An exposed phenylalanine on a β-strand is the landmark of this site, with a pair of glycines just after it and leucines, a proline and arginines nearby. The target is a DUF222 domain-containing protein from Actinomycetes (possibly just one domain of it), and the binder is a 74-residue minibinder. All structures and binding effects here are computed, and none has been measured.

Target: MNYAQRQADLVSSLVAGADDPAGFDAARLAAARAALLRKRAGEVAAAWPELRLALGTRWSDRFAEWARDRRPAGALSDGWSLARELGAELPPAARVELAARECTHRFDGLGPPIPRRGPALRLVAGHLIVRFGGRMWIWNRNRSSTV

Starting binder: NEKKKTFYFDYEDDGAKLKDKATIEKVKDKDGKELTKTTLEAYEVYKDEDSGEEVEEFLDSTTLYSDGDNFYIV

In silico complex, binder last:
Amino acid sequence: MNYAQRQADLVSSLVAGADDPAGFDAARLAAARAALLRKRAGEVAAAWPELRLALGTRWSDRFAEWARDRRPAGALSDGWSLARELGAELPPAARVELAARECTHRFDGLGPPIPRRGPALRLVAGHLIVRFGGRMWIWNRNRSSTV
Amino acid sequence: NEKKKTFYFDYEDDGAKLKDKATIEKVKDKDGKELTKTTLEAYEVYKDEDSGEEVEEFLDSTTLYSDGDNFYIV
Repeated sequence: MNYAQRQADLVSSLVAGADDPAGFDAARLAAARAALLRKRAGEVAAAWPELRLALGTRWSDRFAEWARDRRPAGALSDGWSLARELGAELPPAARVELAARECTHRFDGLGPPIPRRGPALRLVAGHLIVRFGGRMWIWNRNRSSTV
Repeated sequence: NEKKKTFYFDYEDDGAKLKDKATIEKVKDKDGKELTKTTLEAYEVYKDEDSGEEVEEFLDSTTLYSDGDNFYIV
């Protein structure tokens, strides 16, 4: 195995969950992999605070389990993919967070998110989200309680 | 009391001049039920290099219908 192939195998093992390459210490690779997953979890949490809150104290463990066999695509993309996979299981605040991001960017799940130009509309979790004139409004359609 | 209202919003994004247009109007569905139709449109504004005239180029639109209680996005 040449150096270029060993490098590619190592990178795939560390960031995408591929099998450990020959000639590397399994315990050190596992520790490095875990450290990288924790770093990624922190970056995604910063970009997706409501998604992080939705998963609570298990955030790092839940993210690591999801991300273990996935190549990093950046904090915005990774959080987007996770939020879409969880979908309706998310509490309202995280569903609104996802919908608001979908008003400001387009994401096809493969490439990086691309900024939107122009208006957008979303209905989610009892909220109407309107983007117009480069600004965004979020209304809670919840009616006032008389009790 | 007007059946149709139009609003414009001019802004810039990454060096491009943009104009968003909102049109709010009362319409009827096929059963005669009155709905509020809101259409949001985006235009890019630039000067035509040959004529020197300002051009508004349509980019995209989206539409919302409401009967007061429910919303439908098209």

Residues numbered above 100 are the target's, and the rest are the binder's. In the starting model, binder F9, Y11, D20 and A22 gather around target F132, G133 and G134. L40 rests against P119, L121 and F132, while T62, L64, F71 and I73 cover a patch formed by L121, L123 and L128. Each step is compared with the working design, meaning the best one so far.

## Step 1: Y11L, A16Q, D20F

Together, Y11L, A16Q and D20F are predicted to reduce binding sharply, and no reliable complex emerges. In the starting design, Y11 lies against G133 and G134, A16 grazes R117, and D20 contacts F132 and hydrogen-bonds to the G133 backbone. Glycines leave backbone exposed for flat rings and polar groups, so losing those partners may hurt, but the three changes can't be separated.

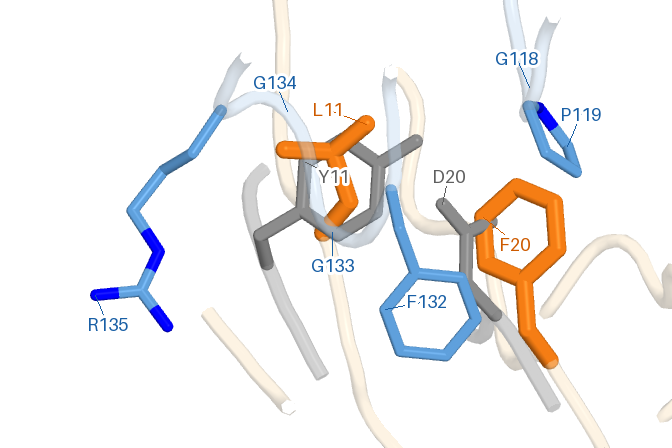
D20F and Y11L overlaid on the earlier pose near F132, G133 and G134, with old side chains gray, new ones orange and target residues blue. Dashes in these pictures mark polar contacts in a single prediction; the text follows the consensus of the predictions, so the two can differ.

## Step 2: F9V

The predicted effect of F9V is favorable. Valine on the first strand keeps the phenylalanine's contacts with F132 and G133, and D20 now also reaches P119. A compact side chain that suits β-strands may let the sheet settle closer. V9 joins the working design.

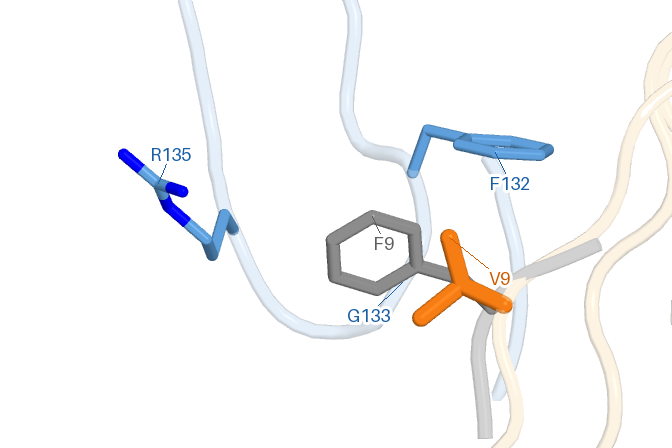
F9V beside target F132 and G133.

## Step 3: L40Y

The model estimates that L40Y diminishes binding. Tyrosine on the third strand keeps leucine's contacts with P119, L121 and F132 and adds V130. Y11 gains a hydrogen bond to the G118 backbone and D20 meets G118, but A42 loses P119. The larger ring seems to shift the fit unhelpfully, so L40 stays.

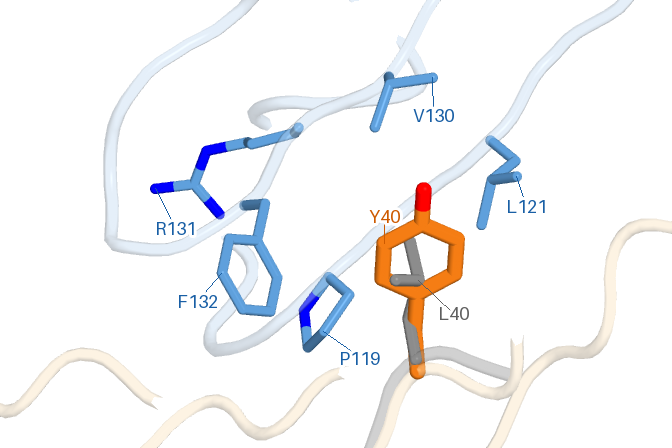
L40Y among target P119, L121, V130 and F132.

## Step 4: L18Y

Against the working design, the L18Y variant is expected to bind far more weakly. Leucine on the second strand only brushes R117, whereas tyrosine packs against it. Rings often pair well with arginine, so the contacts don't explain this loss.

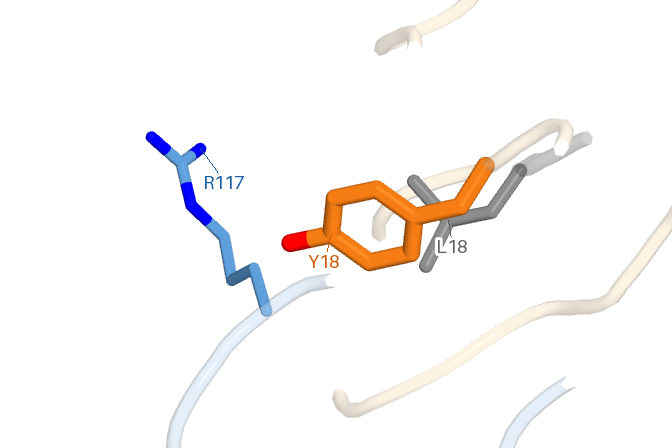
L18Y next to target R117.

## Step 5: F7D, A16L, L40P

Introducing F7D, A16L and L40P lowers predicted binding greatly and leaves no trustworthy pose. In the working design, F7 and L40 both press on F132, while A16 skims R117. Aspartate puts a charge beside the target's ring, and proline disrupts strand hydrogen bonding. Either could be responsible, and A16L isn't cleared.

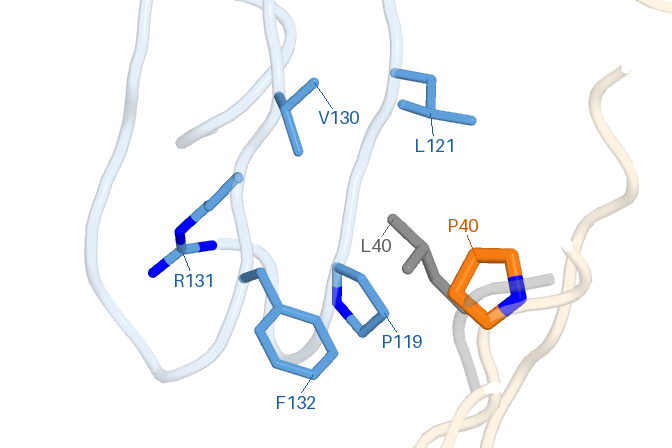
L40P superimposed on the earlier pose, near target P119, L121 and F132.

## Step 6: L40F

What L40F does to predicted binding is reduce it. The contacts mirror those of L40Y: the ring adds V130, Y11 and D20 engage G118, and A42 comes off P119. Since phenylalanine has no hydroxyl, ring size or shape is the likelier problem for both.

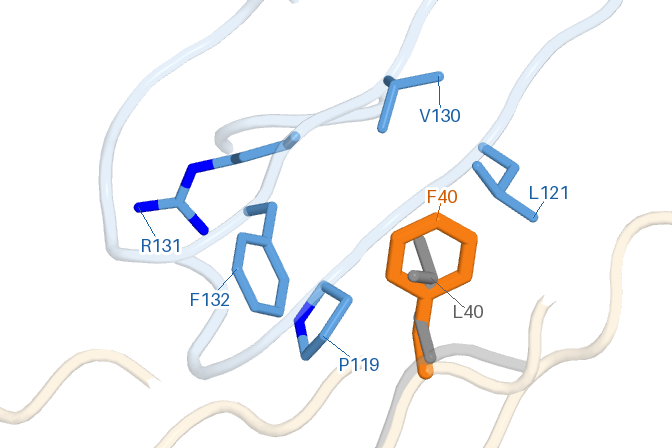
L40F with target P119, L121, V130 and F132.

## Step 7: T38I

The computed effect of T38I is detrimental. Neither side chain at this third-strand position makes a lasting contact with the target. Binder D14 even gains a salt bridge to R117, so the interface offers no clear explanation.

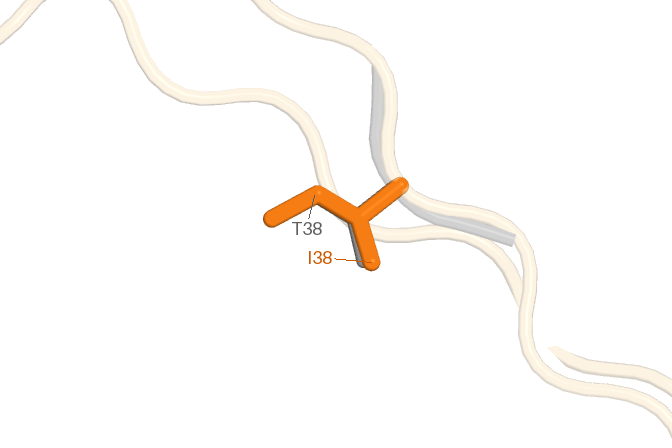
T38I, with no target residue close enough to be drawn.

## Step 8: F7Q

By the model's estimate, F7Q weakens binding. Phenylalanine on the first strand packs against F132, but glutamine hardly reaches it. This single change suggests that the contact between the two rings is worth keeping.

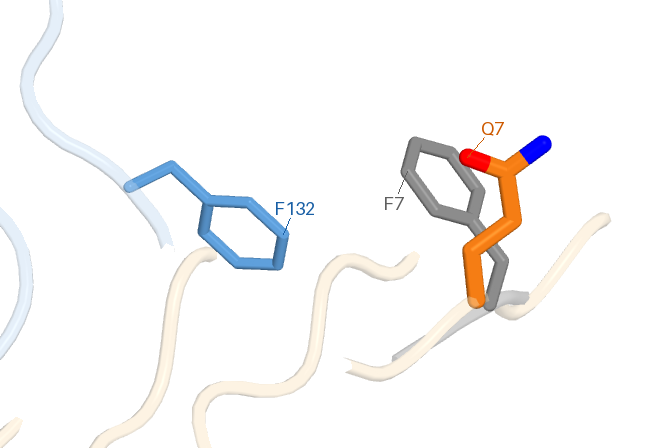
F7Q beside target F132.

## Step 9: F7I, T63F, F71I

The variant with F7I, T63F and F71I is predicted to bind more weakly than the working design. I7 largely loses F132, and position 63 only grazes L121 either way. On the fifth strand, I71 keeps R141 but gives up the ring's contacts with L123 and L128. L64 gains L121 and D14 pairs with R117, which apparently doesn't offset the thinner hydrophobic cover.

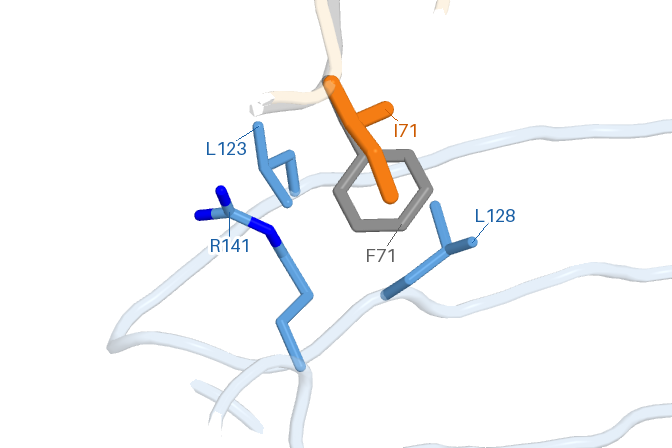
F71I facing target L123, L128 and R141.

## Step 10: F7Y, Y11F, D69S

Introducing F7Y, Y11F and D69S is expected to lower binding steeply. Y7 slips mostly off F132, while F11 still covers G133 and G134 and S69 preserves the backbone hydrogen bond to R141. The looser ring contact may contribute, though it hardly accounts for so large a drop.

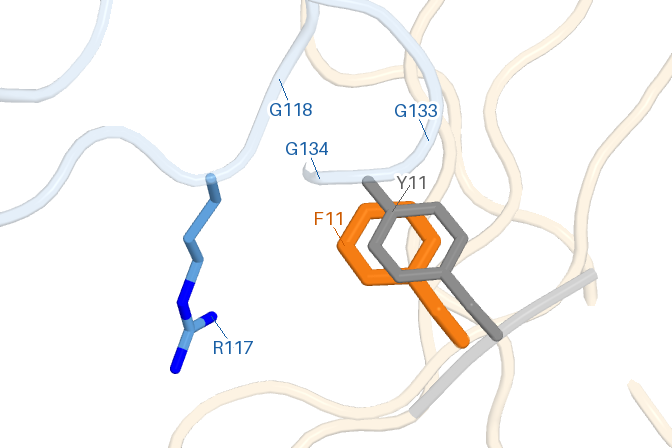
Y11F near target G133 and G134.

## Step 11: F7L, L18I, L40K

What F7L, L18I and L40K do to modelled binding is cut it severely, with no dependable pose left. L18 has only a light contact with R117 to lose, whereas F7 and L40 both engage F132. A lysine charge among P119, L121 and F132 is a plausible cause, though it isn't tested alone.

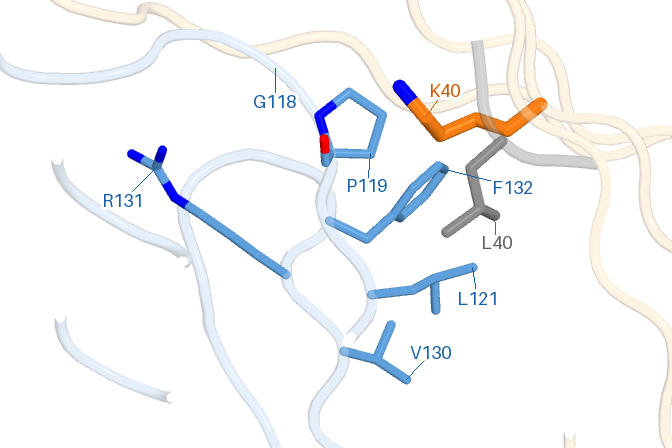
L40K laid onto the earlier pose, among target P119, L121 and F132.

## Step 12: L40E

The predicted effect of L40E is strongly detrimental, and the model cannot place the binder with confidence. Glutamate in leucine's place would have to shed water against P119, L121 and F132, none of which can pair with its charge. With the aromatic results, this points to a need for a medium-sized nonpolar side chain.

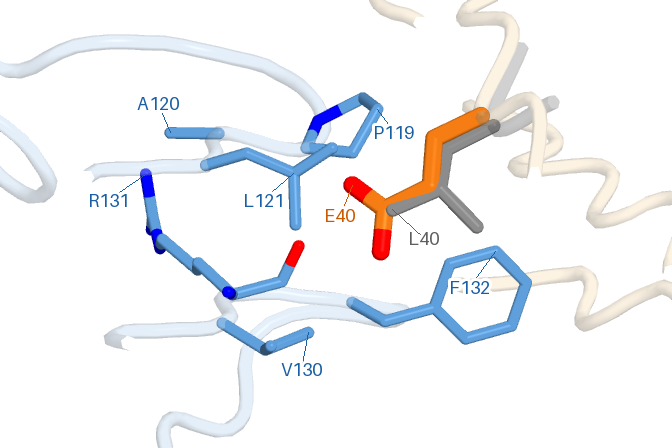
L40E overlaid on the earlier pose, by target P119, L121 and F132.

## Step 13: G15N, A42E, N70S

The model estimates that G15N, A42E and N70S greatly diminish binding. Of the loop positions, 15 stays clear of the target and 70 just brushes R141, before and after. E42 trades alanine's packing on P119 for contact with G118 and a hydrogen bond to its backbone. T62 picks up P119 while D20 loses it. Glutamate may crowd this target loop, but the binder's loop changes could also matter.

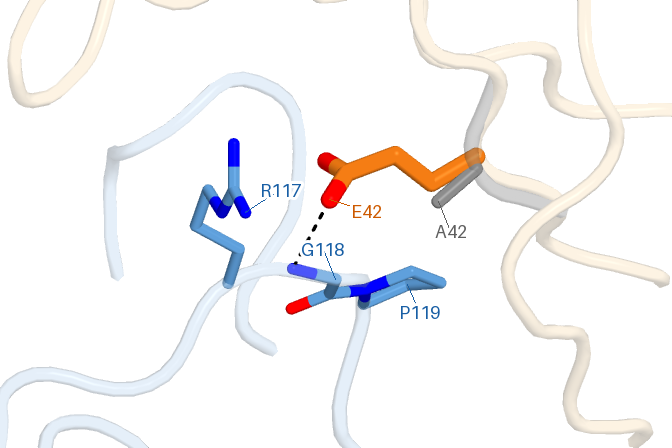
A42E alongside target R117, G118 and P119.

## Step 14: A16S, D20T, A22S

Compared with the working design, the variant with A16S, D20T and A22S is predicted to bind much more weakly and has no convincing pose. A16 is peripheral, but D20 contacts P119, F132 and G133, and A22 sits against F132. Threonine may miss aspartate's hydrogen bond to G133, and serine puts a hydroxyl by a nonpolar ring. Their separate costs are unknown.

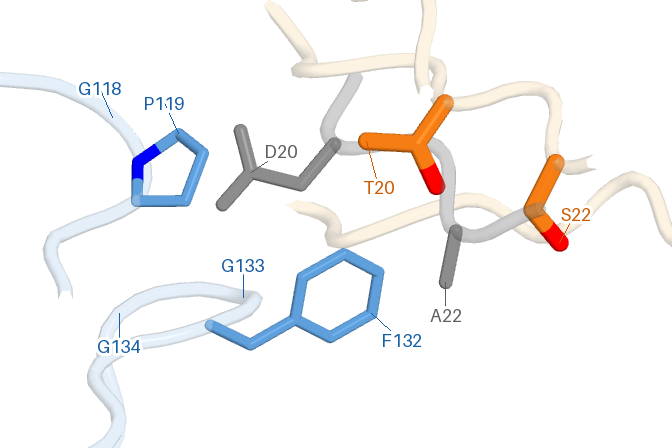
D20T and A22S superimposed on the earlier pose, near target P119, F132 and G133.

## Step 15: A42G, D69K, Y72M

Introducing A42G, D69K and Y72M raises predicted binding. G42 only skims G118 and P119, where alanine packs on the proline. K69 gives up the backbone hydrogen bond to R141, and M72, like the tyrosine, merely grazes L123. T62 gains A120, so removing the methyl at 42 might allow a closer approach, but no one change can take the credit. All three join V9 in the working design.

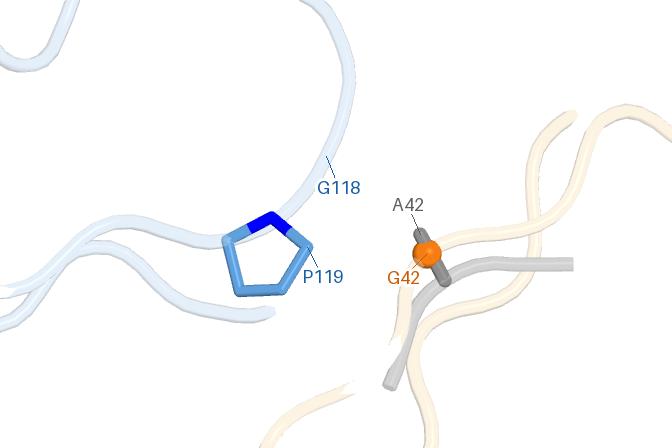
A42G next to target G118 and P119.

## Step 16: K69Q

K69Q does essentially nothing to predicted binding. Glutamine restores the backbone hydrogen bond to R141, which lysine scarcely touches. Neither that bond nor the charge at this loop position seems to count for much, and K69 stays.

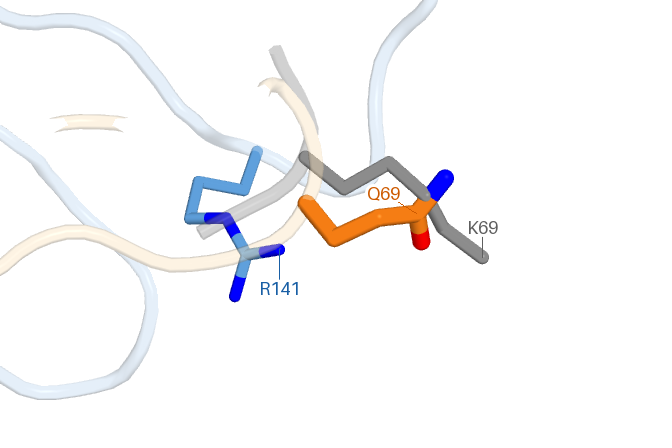
K69Q beside target R141.

## Step 17: A22K, E41Q, E44F

The computed effect of A22K, E41Q and E44F is heavily detrimental, and no credible complex forms. Lysine puts a long, charged chain where alanine fits against F132, and phenylalanine removes E44's salt bridge with R117. E41 only brushes P119, so the other two are likelier causes, though neither is isolated.

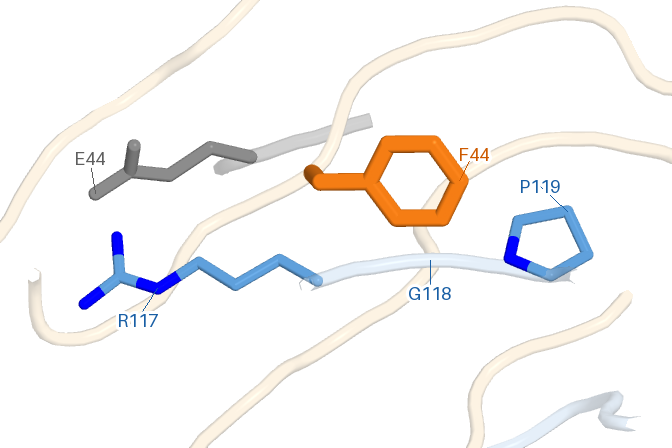
E44F laid onto the earlier pose, near target R117, G118 and P119.

## What this target wants

The best design is the one from step 15, carrying F9V, A42G, D69K and Y72M. It has a confidently modelled interface and is predicted to bind far better than the start.

Final binder: NEKKKTFYVDYEDDGAKLKDKATIEKVKDKDGKELTKTTLEGYEVYKDEDSGEEVEEFLDSTTLYSDGKNFMIV

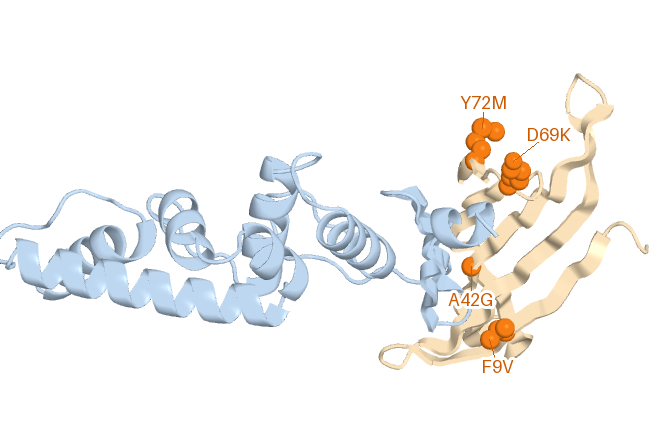
The final complex, with the target pale blue, the binder pale orange and side chains that differ from the start as orange spheres.

The predictions favor a close, mostly nonpolar fit around target F132: phenylalanine at binder position 7, the smaller valine at 9 and leucine at 40, which also spans P119 and L121. The best design also keeps a small A22 against F132, Y11 over the glycine pair and D20 bonded to the G133 backbone, though these three are only changed in combinations.

Along the neighboring patch, T62 covers A120 and L121, L64 meets L128, I73 lies along L121 to L123, and F71 reaches L123, L128, W139 and R141. Acidic side chains serve the edges, where D13 pairs with R131 and E44 with R117. Leucine is preferred to tyrosine at 18, glycine at 42 belongs to a favorable combination, and 69 takes lysine or glutamine equally well.

The predictions argue against rings or charges at 40, glutamine at 7 and isoleucine at 38, and more tentatively against polar or bulky replacements at 22 and 42. Extra contacts alone are a poor guide here, since several variants gain one and are still predicted to bind more weakly.